Interviewer: The target is a toxin from Sphingomonas: MIRVALSESADADLESILDYGIATHGRAKAEHYLQTINMTATRLADFPGLGAARDDLCPGLRSIPAGEHRLYYQIDPEEVMILRVLHKAMDPDRHL
The starting binder is an 86-residue minibinder: DEEAEEKARLQAQITEYQKKIPEQRIIISEIRIEINQLEERRRRSEDEEEIEEIEEEIERLEEELAEARAQLAKYKEKQREASAQL
Where do they meet?

Designer: Mainly along the target's helices, which present acidic D11, E15 and D19, hydrophobic L18, I22 and L34, and basic R27. The binder's first helix lies across them, while its second reaches target E15, D11 and R3. Every structure and outcome here is a computed prediction, not a laboratory measurement.

Interviewer: Binder R32 forms salt bridges with target E15 and D19. What does R32K do to predicted binding?

Designer: Nothing notable. Lysine, also long and positive, keeps both bridges. The starting design remains the parent sequence.

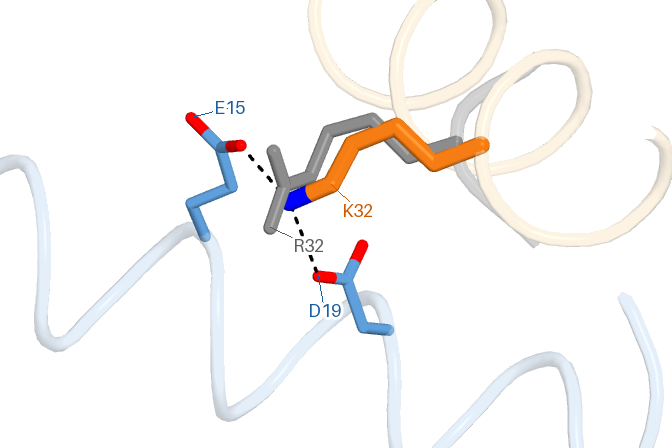
R32K beside target E15 and D19, with the old side chain gray, the new one orange and target residues blue. In every panel, a dashed line is a polar contact in that particular model; the text counts only contacts that most of the models share.

Interviewer: Binder K76 pairs with target D11. Would a K76Y candidate be expected to bind weaker or stronger?

Designer: Much weaker, most likely. Tyrosine rests against target L6, apparently a poor trade for the salt bridge, and binder E23 ends up near like-charged target E31. K76 stays.

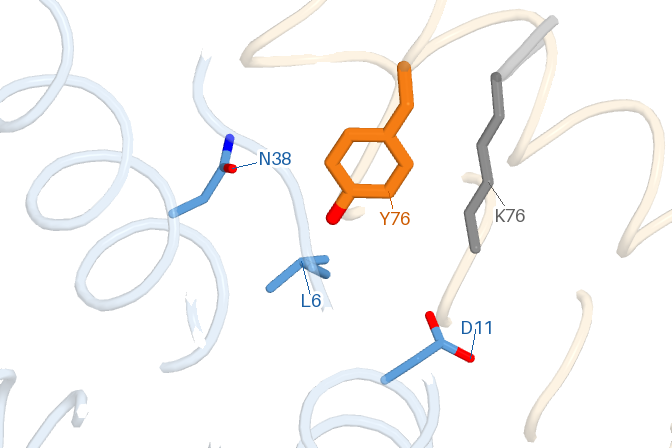
K76Y with target L6, D11 and N38.

Interviewer: Binder I26 nestles among target L18, I22, R27, E31 and L34. How would you classify predicted binding after I26L?

Designer: Decreased, so the swap is dropped. Leucine touches only target E31. It branches farther from the backbone, which may fit poorly in these surroundings.

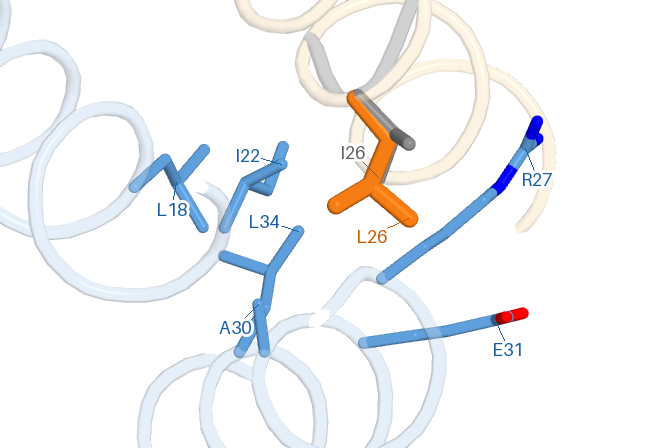
I26L among target L18, I22, R27, A30, E31 and L34.

Interviewer: What does I26M do in that same patch?

Designer: Predicted binding holds steady. Methionine keeps isoleucine's contacts, probably because its flexible chain adapts to the surface. The parent sequence retains I26.

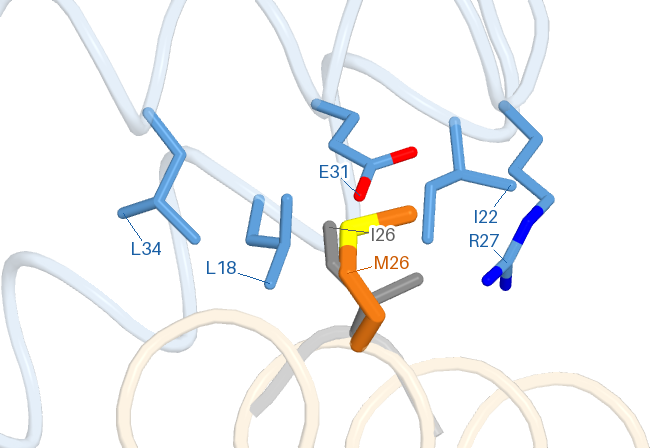
I26M among target L18, I22, R27, E31 and L34.

Interviewer: Binder Q11 just grazes target M1. Would Q11E make predicted binding weaker or stronger?

Designer: Probably neither. Glutamate makes no lasting contact, but there seems little to lose at this edge. Q11 stays.

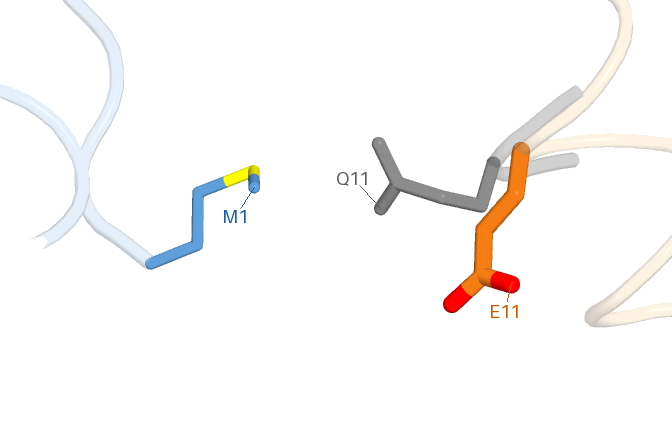
Q11E near target M1.

Interviewer: Now I26Q, E30K, R32K and I33K together. Binder I26 fills the hydrophobic patch, E30 pairs with target R27, R32 bridges target E15 and D19, and I33 touches target D19, I22 and A23. How do you classify predicted binding?

Designer: Sharply decreased, with no reliable docking, so nothing carries forward. R32K is tolerated alone, which casts suspicion on the others: polar side chains replace hydrophobic ones, and a positive charge would face target R27.

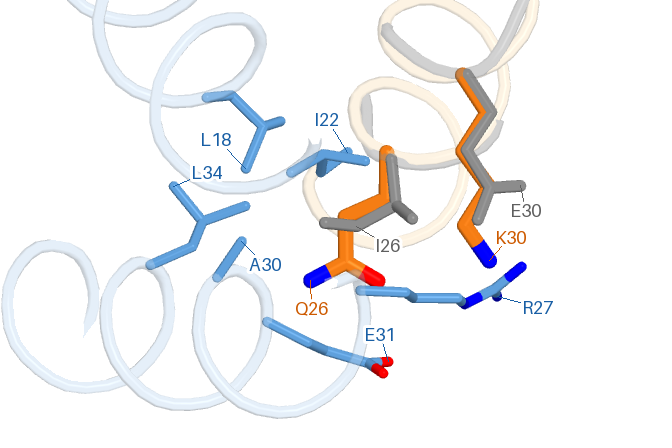
I26Q and E30K, laid onto the earlier pose, with target L18, I22, R27, E31 and L34.

Interviewer: What does R32S do, replacing the arginine between target E15 and D19?

Designer: It greatly weakens predicted binding, and the binder's placement becomes uncertain. Serine is presumably too short to span those acids, and has no charge to offer them. It is rejected.

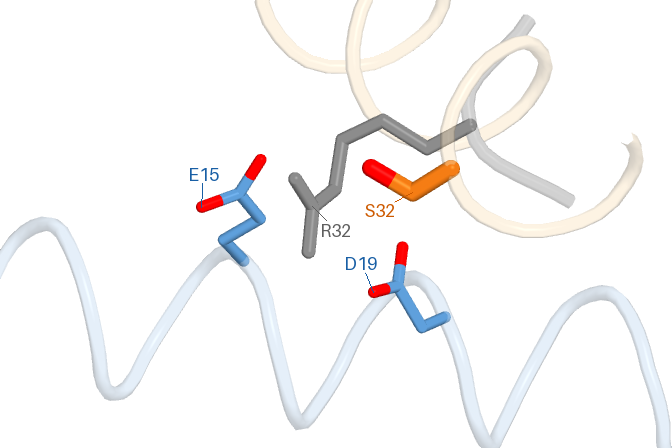
R32S with target E15 and D19.

Interviewer: Would R32H, facing the same acids, be expected to bind weaker or stronger?

Designer: Weaker, most likely. Histidine hydrogen-bonds to target D19, but both salt bridges disappear, probably because it is shorter and mostly neutral. R32 stays.

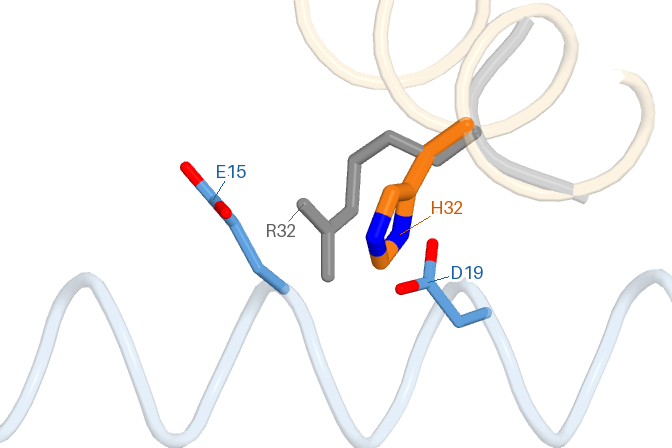
R32H with target E15 and D19.

Interviewer: And how do you classify R32Y at that spot?

Designer: Predicted binding is greatly decreased, with no convincing bound arrangement, so arginine stays again. Size evidently cannot substitute for a positive charge on a flexible arm.

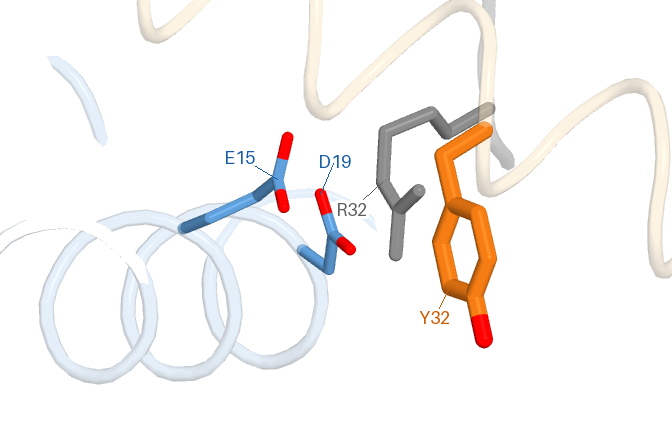
R32Y, laid onto the earlier pose, with target E15 and D19.

Interviewer: Binder S83, on the second helix, touches target R3. What does S83Y do?

Designer: It strengthens predicted binding. Tyrosine lies against target M1, I2 and R3, so the broad ring likely covers terminal surface that serine cannot reach. This candidate becomes the parent sequence.

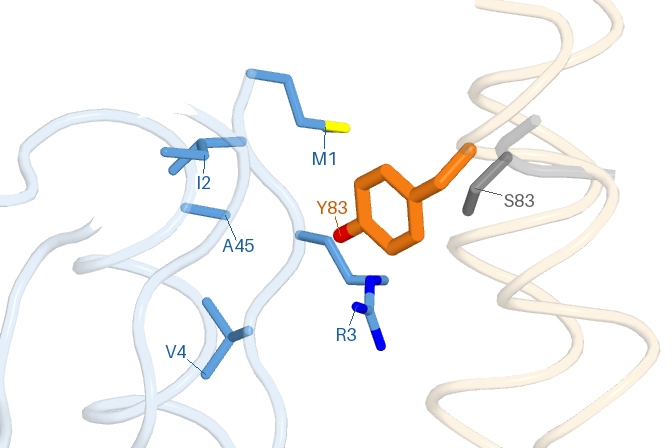
S83Y with target M1, I2, R3, V4 and A45.

Interviewer: Binder I33 meets target D19, I22 and A23. Would I33V be expected to bind weaker or stronger than the new parent sequence?

Designer: Stronger, most likely, and it carries forward. Valine keeps the same partners, while binder R32 settles against target D19 and binder I26 loses target I22. A smaller side chain may ease the fit, though the contacts don't clearly explain the gain.

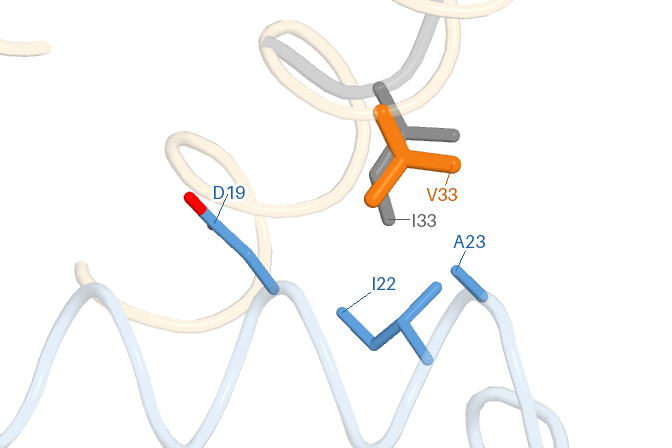
I33V with target D19, I22 and A23.

Interviewer: Next come I28R, R69K, K76R and Y83W. Binder I28 brushes target E15, R69 pairs with that same acid, K76 pairs with target D11, and Y83 now rests on target R3. How do you classify predicted binding?

Designer: Decreased, so the set is dropped. Binder R28 gains a bridge to target E15, but K69 loses its own. Binder R76 keeps target D11, W83 covers target M1 through R3, and binder S29 sits less snugly against target D19. The new contacts apparently don't repay the losses, but no single swap can be blamed.

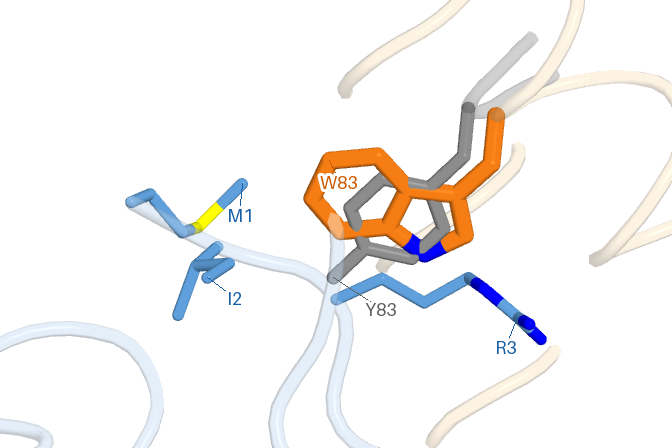
Y83W with target M1, I2 and R3.

Interviewer: Take Q18L, S29V, K76R and R80Q. Binder Q18 and S29 hydrogen-bond to target N38 and D19 respectively, K76 bridges target D11, and R80 lies against like-charged target R3. What do these swaps do?

Designer: They greatly weaken predicted binding, leaving no dependable pose, and are discarded. Leucine and valine cannot make those side-chain hydrogen bonds, which is a plausible cause, though untested separately.

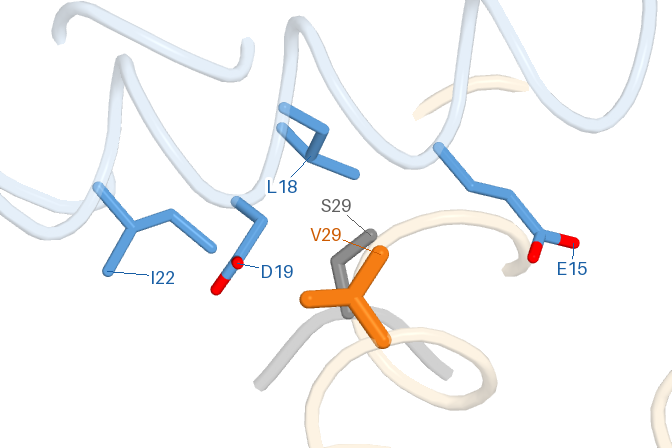
S29V with target E15, L18, D19 and I22.

Interviewer: Binder R25 bridges target D11 and leans on target L14 and L18. Would R25H be expected to bind weaker or stronger?

Designer: Far weaker, most likely. Histidine keeps only target L14, seemingly lacking the reach to join the acid and the leucines. R25 stays.

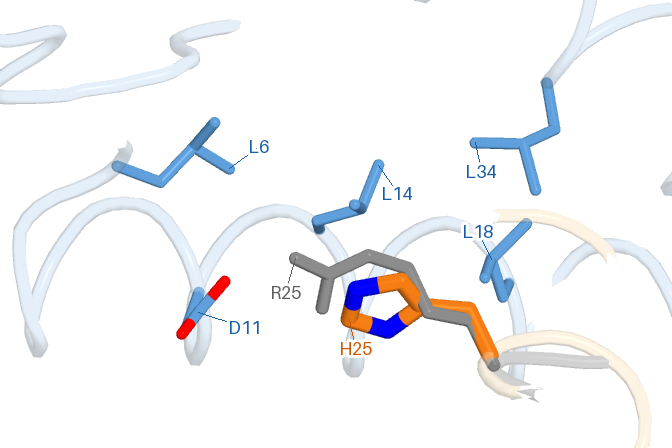
R25H with target L6, D11, L14, L18 and L34.

Interviewer: Now Q11K, P22L, R25Y and I26L. Binder Q11 grazes target M1, P22 touches target L34, R25 spans target D11, L14 and L18, and I26 contacts target L18, R27, E31 and L34. How do you classify predicted binding?

Designer: Increased, making this the parent sequence. Binder K11 rests on target M1, and L22 on target L34 and N38. Binder Y25 hydrogen-bonds to target D11 while covering the leucines, suggesting that reach matters more than charge there. Binder L26 meets target R27, A30, E31 and L34. Elsewhere, binder E23 pairs with target R27 despite nearing target E31, and binder R32 lies less closely against target E15.

I26L loses on its own, so its new neighbors may help it fit. The credit belongs to the combination.

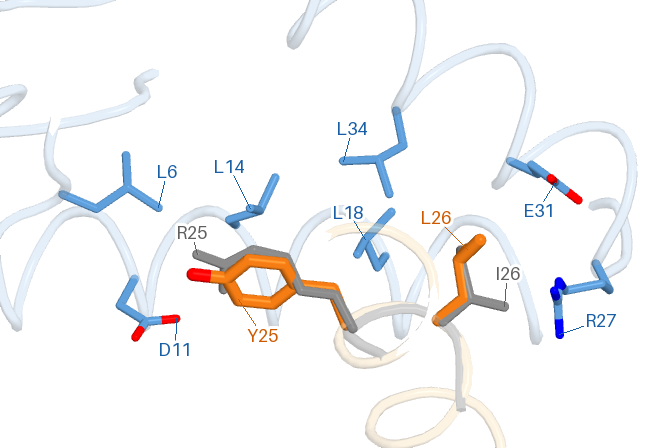
I26L and R25Y with target D11, L14, L18, R27, E31 and L34.

Interviewer: Consider E23W, Y25F, E30M and K76R. Binder E23 and E30 pair with target R27, while Y25 and K76 engage target D11. What do these swaps do?

Designer: They greatly weaken predicted binding and shift the pose. Binder W23 lies along target E31, L34, Q35 and N38, M30 meets target L18, R27, A30 and E31, F25 moves to target L6, and R76 has no stable partner. Binder Q18 also loses its hydrogen bond. Added hydrophobic contact probably cannot replace the polar links that position the helices. The parent sequence stands.

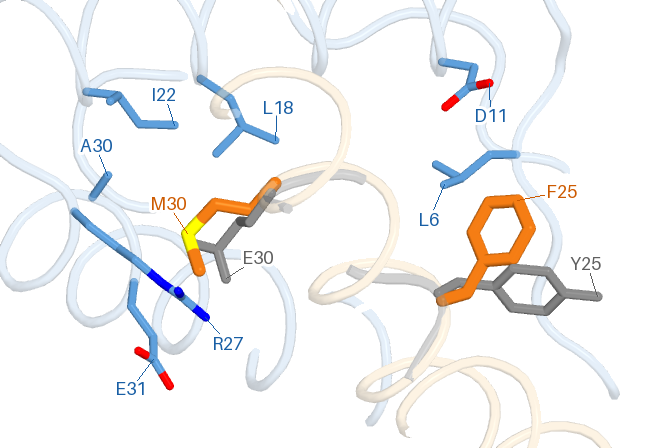
E30M and Y25F, with the old binder laid onto the new pose, near target L6, D11, L18, I22, R27 and E31.

Interviewer: Which design is best overall?

Designer: The one carrying Q11K, P22L, R25Y, I26L, I33V and S83Y: DEEAEEKARLKAQITEYQKKILEQYLIISEIRVEINQLEERRRRSEDEEEIEEIEEEIERLEEELAEARAQLAKYKEKQREAYAQL
It is predicted to bind far better than the start, with a confidently modelled interface.

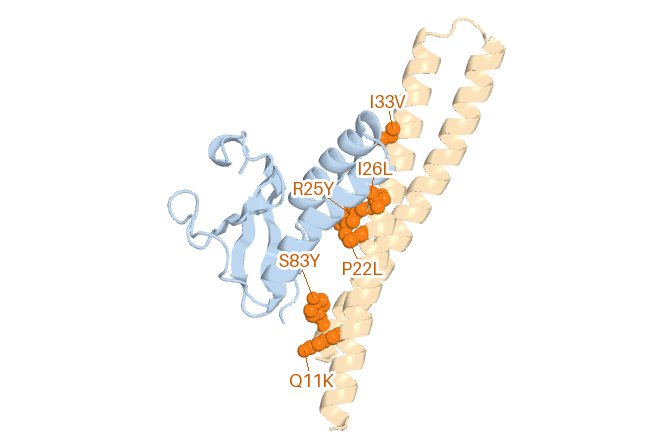
The final complex, with the target pale blue, the binder pale orange and side chains that differ from the start as orange spheres.

Interviewer: What does this target want from a binder?

Designer: The predictions favor positive side chains facing its acids: arginine or lysine at binder position 32 for target E15 and D19, supported by binder K76 and R69. Position 25 suits a long residue that bonds to target D11 and covers the nearby leucines.

They favor hydrophobic side chains at binder positions 22, 26 and 33, with valine at 33 and the choice at 26 depending on its neighbors, plus tyrosine at 83 for the target's N-terminus. Binder Q18, E23, S29 and E30 look worth keeping for their polar links, though that evidence comes only from combined swaps.

They disfavor serine, histidine or tyrosine at binder position 32, histidine at 25, tyrosine at 76, and trading several hydrogen bonds or salt bridges for hydrophobic bulk.